# Mutating a minibinder against ribonuclease St

The target is guanyl-specific ribonuclease St from Saccharopolyspora erythraea: EAPCGDTSGFEQVRLADLPPEATDTYELIEKGGPYPYPEDGTVFENREGILPDCAEGYYHEYTVKTPSGDDRGARRFVVGDGGEYFYTEDHYESFRLTIVN

The starting binder is a 94-residue helical miniprotein: SELERIIEKMSQEELRAEMEKVAAEMAEIIKKLKKQPPDRDDTLTLKRLVRYFRALKKYAKGVEDLMEAFEEAKKALEEYEKRYAEYAARKAQQ

Predicted structure:
């Protein structure tokens, strides 16, 4: 398993290349909310070990809206205490590291 | 797999505790999936929990008492996938 903070094994994607709703969520996270869903900001446990191995409570999850959906959809940011933004569009099955700049 | 590496490090006591926790989570999601309209996020969550339980089960001994919860979750997945497809089809016709 990659140690905590070691993002070197992840495909990178720029925030600008993600759906525009990702930017909306990024900005909410940077402000500290308020969030549209009660699940936003809750701990992501990383049970399957897909993300680098960190202490419990290091990762928190946030919804990235999917247009025209009635529910939360499958798009999320999972954000680490070190400032890592991991993006999933397949409901936590795989992640890419988001580059902001 | 990273999941198998994590599970291989767990004691039988830890495996059992984790499987009991997952069983409780599956039961809670099944209750939520009785709501209308069906919630796709809850269905995806249940699918991931079932997969995780199955992976834990491969390494656990003496957990036959937890298998009913696992079978109920698998049945619930099939039913809710069907209901979601029916709901989505009706909504597309509106």
């Amino acid at each position: 398993e990659a140690p905590c903070g070691d993002t070197s094994g992840f495909e990178q994607v720029r925030l600008a290349d993600l759906p525009p709703e990702a930017t909306d969520t990024y900005e909410l996270i940077e402000k500290g909310g308020p969030y549209p869903y009660p699940e936003d900001g809750t701990v992501f446990e990383n049970r399957e070990g897909i993300l680098p191995d960190c202490a419990e409570g290091y990762y928190h999850e946030y919804t990235v809206k999917t247009p025209s959906g009635d529910d939360r959809g499958a798009r999320r940011f999972v954000v680490g205490d070190g400032g890592e933004y991991f993006y999933t569009e397949d409901h936590y099955e795989s992640f890419r590291l988001t580059i902001v700049n | 797999s990273e999941l198998e590496r994590i599970i291989e490090k767990m004691s039988q006591e830890e495996l059992r505790a984790e499987m009991e926790k997952v069983a409780a989570e599956m039961a809670e999601i099944i209750k939520k999936l009785k709501k209308q309209p069906p919630d796709r996020d809850d269905t995806l969550t249940l699918k991931r929990l079932v997969r995780y339980f199955r992976a834990l089960k491969k390494y656990a001994k003496g957990v036959e008492d937890l298998m009913e919860a696992f079978e109920e979750a698998k049945k619930a997945l099939e039913e809710y996938e069907k209901r979601y497809a029916e709901y989505a089809a009706r909504k597309a016709q509106q």

The site consists mostly of loops and is rich in charge. The target presents acidic Glu1, Glu45, Glu48, Asp70, Asp71 and Glu93, basic Arg47, Arg72 and Arg76, and the rings of His91 and Tyr92.

All structures and binding outcomes here are computed, not measured. Each design is compared with the baseline, the best binder so far. Residues belong to the binder unless marked as the target's.

## P38Y/D39N

Problem: In a binder loop, Pro38 makes no lasting contact, while Asp39 sits near the like charge of target Asp71. Does P38Y/D39N make a better binder?

Solution: Yes, it is predicted to be better, and becomes the baseline. Asn39 rests against target Asp71, which Tyr38 only grazes. Relief of charge repulsion is a plausible reason, though neither mutation is tested alone.

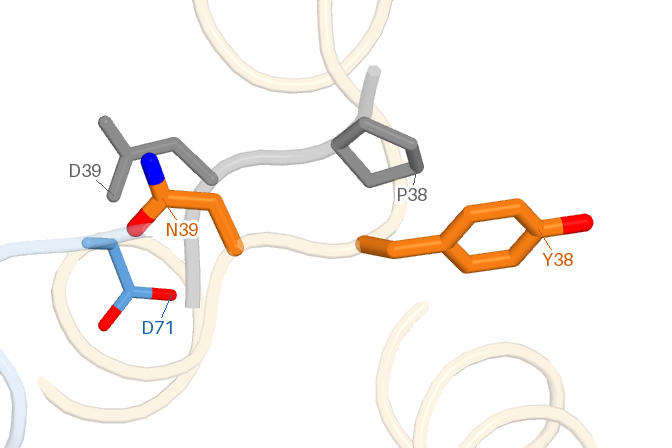
P38Y/D39N beside target Asp71, with old side chains gray, new ones orange and target residues blue. Throughout, dashed lines are the polar contacts of just the one model drawn; only those that persist from model to model count as bonds in the text.

## I6K

Problem: Ile6, in helix 1, lightly brushes target Arg47, Glu48 and Gly49. Would I6K make the complex more or less stable?

Solution: About equally stable, by prediction, so the baseline stands. Lys6 lies against target Arg47 and Gly49, and Arg5 gains a salt bridge to target Glu1, but these contacts bring no evident benefit.

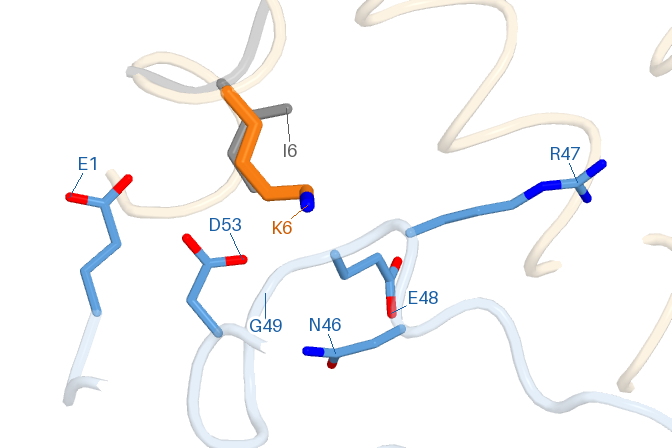
I6K with target Glu1, Arg47, Glu48 and Gly49.

## E2K/Y52Q

Problem: Glu2, in helix 1, touches the similarly charged target Glu1 and hydrogen-bonds to its backbone. Tyr52, in helix 3, leans on target Arg47. Is E2K/Y52Q a gain or a loss for binding?

Solution: A predicted loss, and it is set aside. Lys2 hardly reaches the target. Gln52 hydrogen-bonds to target Arg47 and Glu48, while Arg48 loses its salt bridge to the latter. Losing that bridge or the aromatic ring may be responsible, but the mutations' effects cannot be separated.

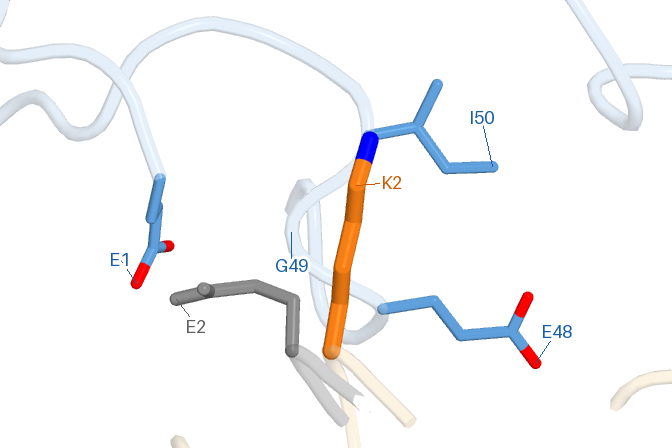
E2K with target Glu1, Glu48, Gly49 and Ile50.

## E2M

Problem: Glu2 still lies against target Glu1. Is E2M expected to increase affinity?

Solution: Yes, a large increase is expected, and this design becomes the baseline. Met2 nestles against target Glu1 and Gly49, and Asp41 gains a backbone hydrogen bond to target His91. Methionine probably helps by removing repulsion while still offering a long side chain for packing.

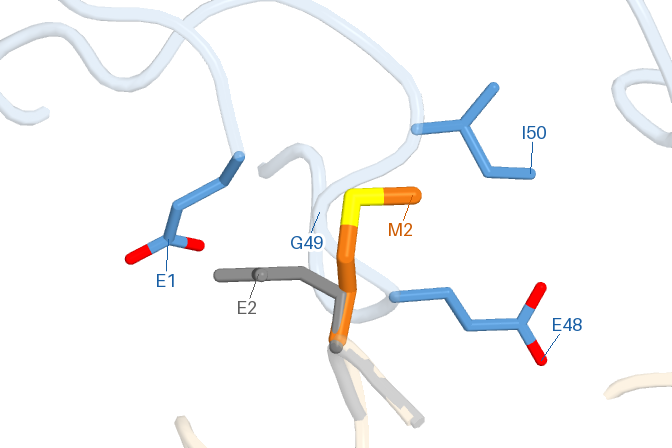
E2M with target Glu1, Glu48, Gly49 and Ile50.

## E25Q/R48I

Problem: Glu25, in helix 2, forms a salt bridge with target Arg47. Arg48, in helix 3, bridges target Glu48 and Glu93, touches target Tyr92 and hydrogen-bonds to its backbone. Is E25Q/R48I likely to harm binding?

Solution: Yes, severe harm is predicted, and the baseline stays. The binder can no longer be placed reliably, so its new contacts are unknown. Both mutations remove a charge that complements the target, and either could be responsible.

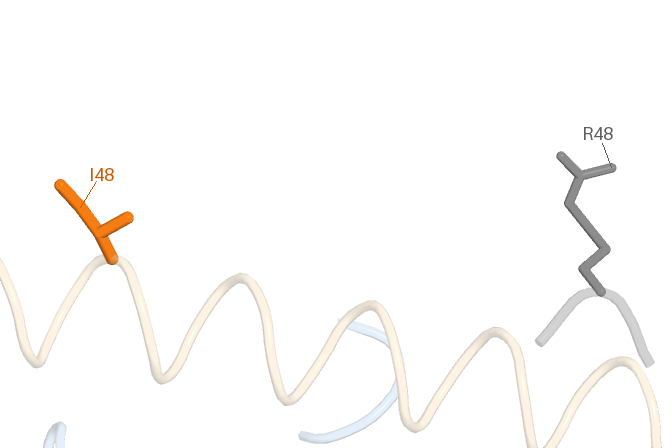
R48I, with the old binder laid onto the new pose.

## K91Q

Problem: Lys91, in helix 4, forms a salt bridge with target Asp70. Is the K91Q version a better binder than the baseline?

Solution: No, they are predicted to be on par, and Lys91 stays. Gln91 makes no persistent contact. The bridge seems dispensable, perhaps because water solvates the separated charges about as well.

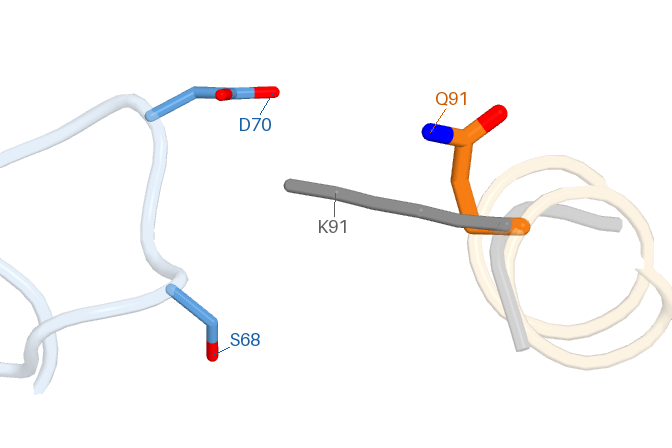
K91Q with target Ser68 and Asp70.

## K21N/N39H

Problem: Lys21, in helix 2, pairs with target Glu45 close to target Arg47, and Asn39 touches target Asp71. Would K21N/N39H make the complex more or less stable?

Solution: Far less stable, as modelled, so neither mutation is kept. Neither new residue holds a contact, and backbone hydrogen bonds from Arg40 to target Asp71 and from Asp41 to target His91 disappear. The lost salt bridge may contribute, though this design cannot apportion the cost.

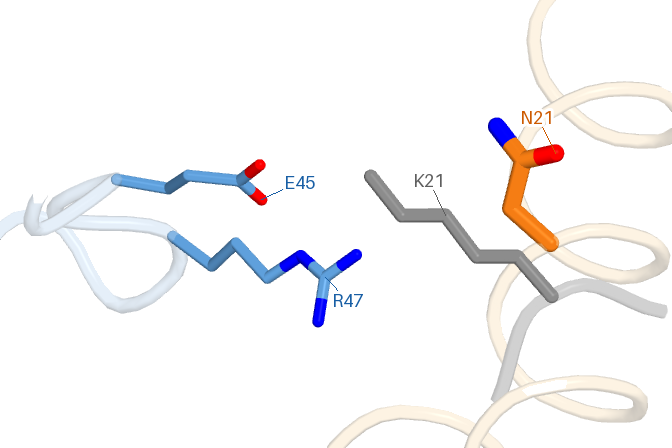
K21N with target Glu45 and Arg47.

## N39K

Problem: Asn39 sits against the acidic target Asp71. Is N39K a gain or a loss for binding?

Solution: A large predicted loss, so Asn39 remains. Despite its opposite charge, Lys39 only skims target Asp71, and hydrogen bonds are lost between Asp41 and target His91 (the backbone bond) and between Tyr87 and target Asp70. The long lysine may fit this loop poorly and unsettle other contacts.

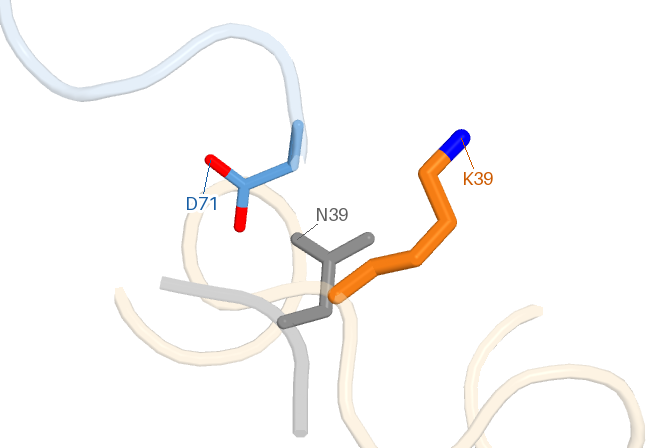
N39K with target Asp71.

## K21E/K91Q

Problem: Lys21 bridges to target Glu45, and Lys91 to target Asp70. Is K21E/K91Q expected to increase affinity?

Solution: No, a decrease is expected, and the baseline holds. Glu21 pairs with target Arg47 but faces the like charge of target Glu45, while Gln91 has no steady partner. Since K91Q alone is neutral, the charge reversal is the likely cause: complementing target Glu45 seems to matter more at this position.

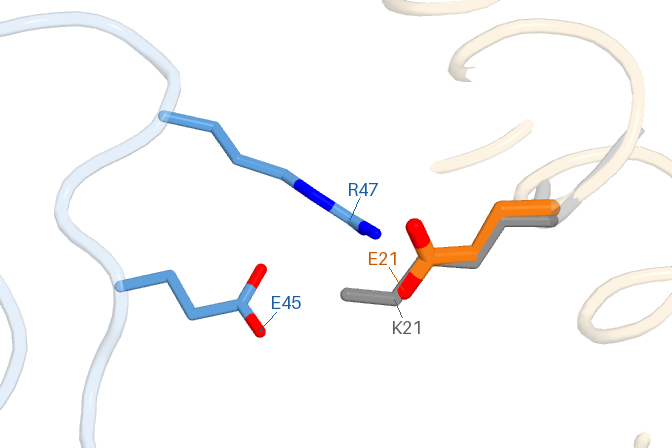
K21E with target Glu45 and Arg47.

## R48I

Problem: Arg48 engages target Glu48, Tyr92 and Glu93. Is R48I alone likely to harm binding?

Solution: Yes, great harm is predicted, and it is discarded. Again no trustworthy pose emerges, even with Glu25 intact. A short, nonpolar isoleucine presumably cannot replace arginine's reach, charge and hydrogen bonding between two acids.

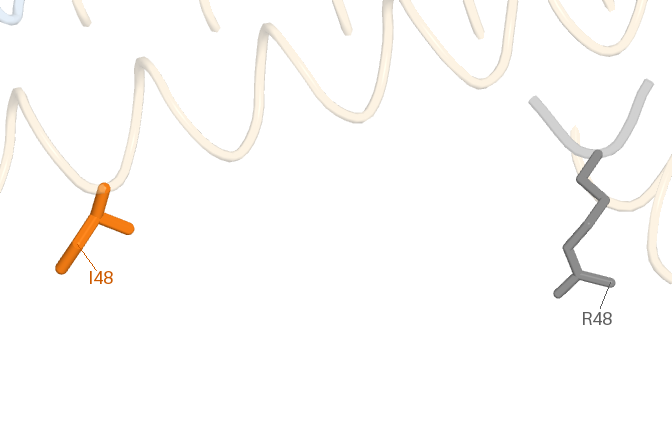
R48I, with the previous binder superimposed on the new pose.

## N39Y/Y87N

Problem: Asn39 contacts target Asp71, and Tyr87, in helix 4, hydrogen-bonds to target Asp70. Does N39Y/Y87N make a better binder?

Solution: No, it is predicted to be much poorer and is dropped. Tyr39 still touches target Asp71, but Asn87 loses contact, Asp41 loses its backbone bond to target His91, and Glu25 nears target Glu45. Asparagine may be too short at 87, or tyrosine too bulky at 39.

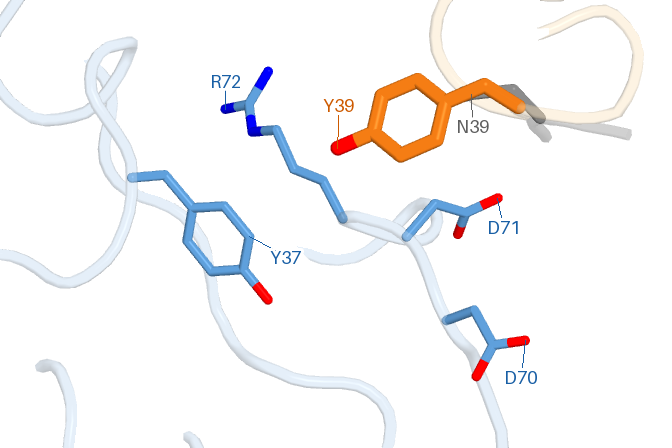
N39Y with target Tyr37, Asp70, Asp71 and Arg72.

## M2R/N39S

Problem: Met2 rests on target Glu1 and Gly49, and Asn39 on target Asp71. Would M2R/N39S make the complex more or less stable?

Solution: About equally stable, as computed, so the baseline is unchanged. Arg2 hydrogen-bonds to the backbone of target Glu48 and Gly49, and Ser39 to target Asp71. Both may be adequate substitutes that avoid the original acid pairings, or their effects may cancel.

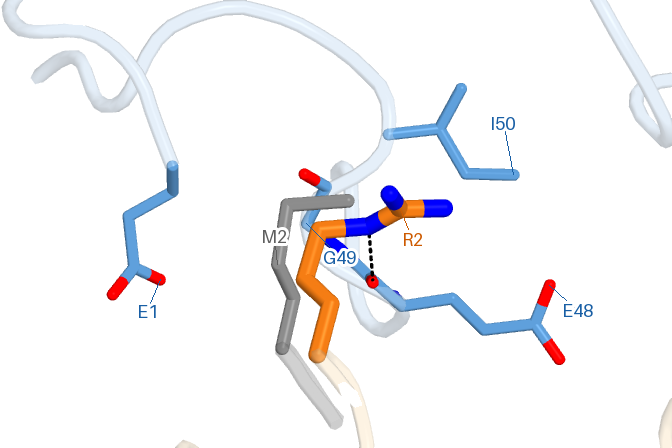
M2R with target Glu1, Glu48, Gly49 and Ile50.

## R40L

Problem: Arg40, in helix 3, makes a backbone hydrogen bond to target Asp71. Is R40L a gain or a loss for binding?

Solution: A slight predicted gain, which is carried into the baseline. Leu40 keeps the same bond, which needs no particular side chain. The contacts do not explain the improvement.

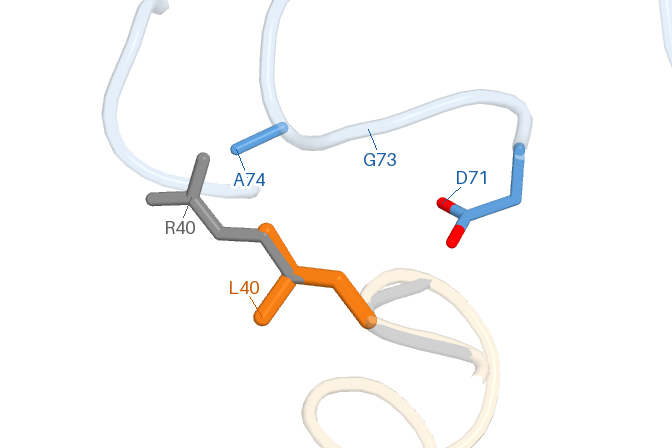
R40L with target Asp71, Gly73 and Ala74.

## D41T

Problem: Asp41, in helix 3, forms salt bridges with target Arg72 and Arg76 and hydrogen bonds with target Asp71 and His91. Is D41T expected to increase affinity?

Solution: No, a large decrease is expected, so Asp41 stays. Thr41 hydrogen-bonds to target Asp71 and Gly73 and still touches target Arg72, but the salt bridges are gone. A neutral hydroxyl is probably a poor substitute for a carboxylate beside two arginines.

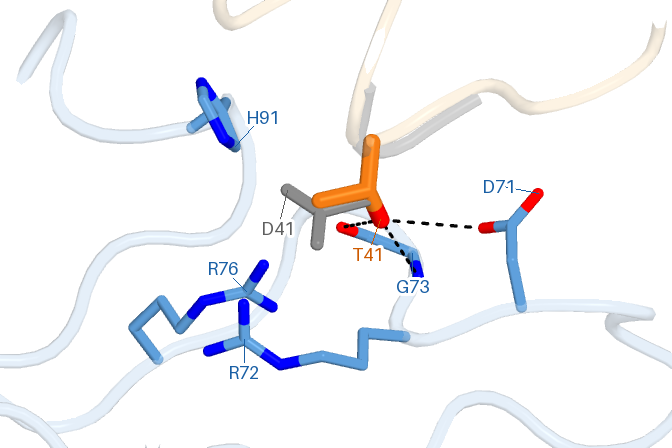
D41T with target Asp71, Arg72, Gly73, Arg76 and His91.

## T45K/A85R

Problem: Thr45, in helix 3, just grazes target His91, and Ala85, in helix 4, has no regular contact. Is T45K/A85R likely to harm binding?

Solution: Yes, heavy harm is predicted, and neither is kept. Lys45 and Arg85 engage the target as little as their predecessors, while Asp41 loses its backbone bond to target Asp71. Added bulk or charge may act indirectly, but the contacts leave so large a loss mostly unexplained.

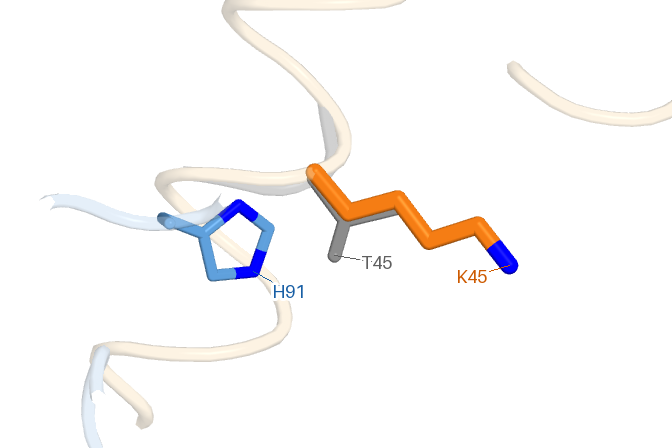
T45K with target His91.

## I6R

Problem: Ile6 makes only glancing contact with target Arg47, Glu48 and Gly49. Is the I6R version a better binder?

Solution: No, it is predicted to match the baseline, which stays. Arg6 bridges target Glu1 and Asp53 and bonds to the backbone of target Asn46 and Arg47. However, Met2 leaves target Gly49 and Arg48 loses its bridge to target Glu48, so gains and losses may balance.

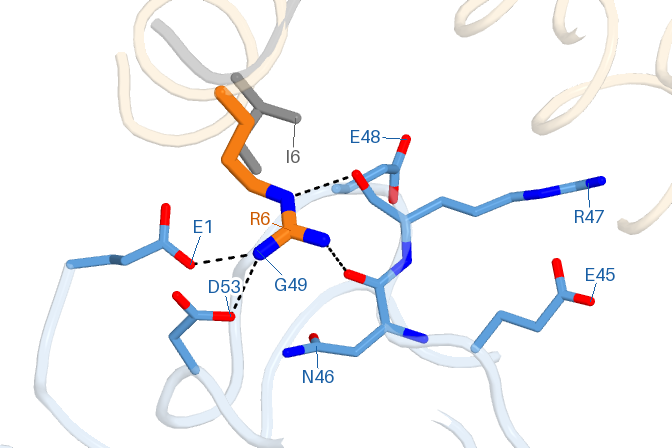
I6R with target Glu1, Asn46, Arg47, Gly49 and Asp53.

## N39H

Problem: Asn39 lies against target Asp71. Would N39H alone make the complex more or less stable?

Solution: About equally stable, by prediction, and Asn39 is retained. His39 preserves that contact. This points to K21N as the likelier cause of the K21N/N39H loss, although the baseline has since gained R40L.

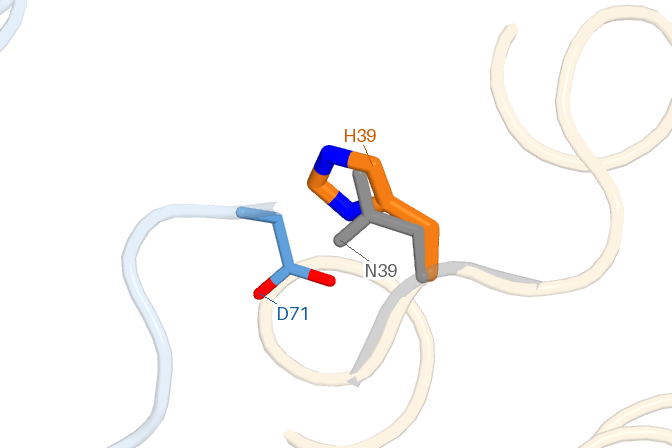
N39H with target Asp71.

## The final design

The best design carries E2M/P38Y/D39N/R40L. It has a confidently modelled interface and is predicted to bind far better than the start.

Its sequence is: SMLERIIEKMSQEELRAEMEKVAAEMAEIIKKLKKQPYNLDDTLTLKRLVRYFRALKKYAKGVEDLMEAFEEAKKALEEYEKRYAEYAARKAQQ

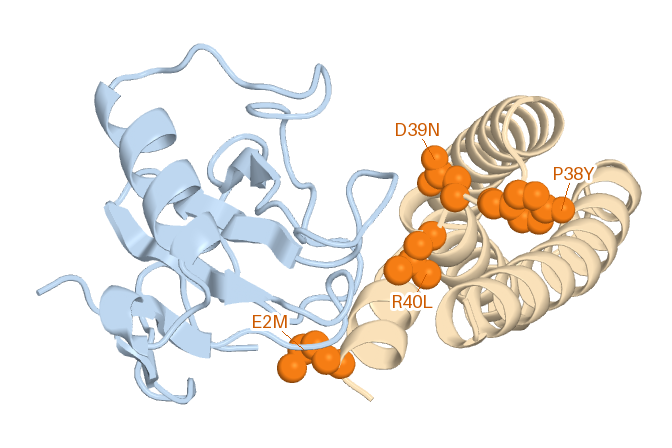
The final complex, with the target pale blue, the binder pale orange and side chains that differ from the start as orange spheres.

## What this target wants

The predictions favor two charged anchors on helix 3: Asp41 facing target Arg72 and Arg76, and Arg48 beside target Glu48 and Tyr92. They also favor Lys21 opposite target Glu45. Tyr52 and Tyr87 seem worth keeping, though the evidence comes from paired mutations. Glu18, Glu25, Leu44 and Arg51 make further contacts whose individual value is untested.

Near target Glu1 and Asp71, the predictions favor nonacidic residues: methionine at position 2, and asparagine, histidine or possibly serine at 39. Leucine is slightly preferred at 40, while positions 6 and 91 tolerate the substitutions tried.

They argue against neutralizing either anchor, reversing the charge at 21, placing lysine at 39 and combining T45K with A85R. An opposite charge or an extra contact does not by itself improve predicted binding; it must also suit the contacts already there.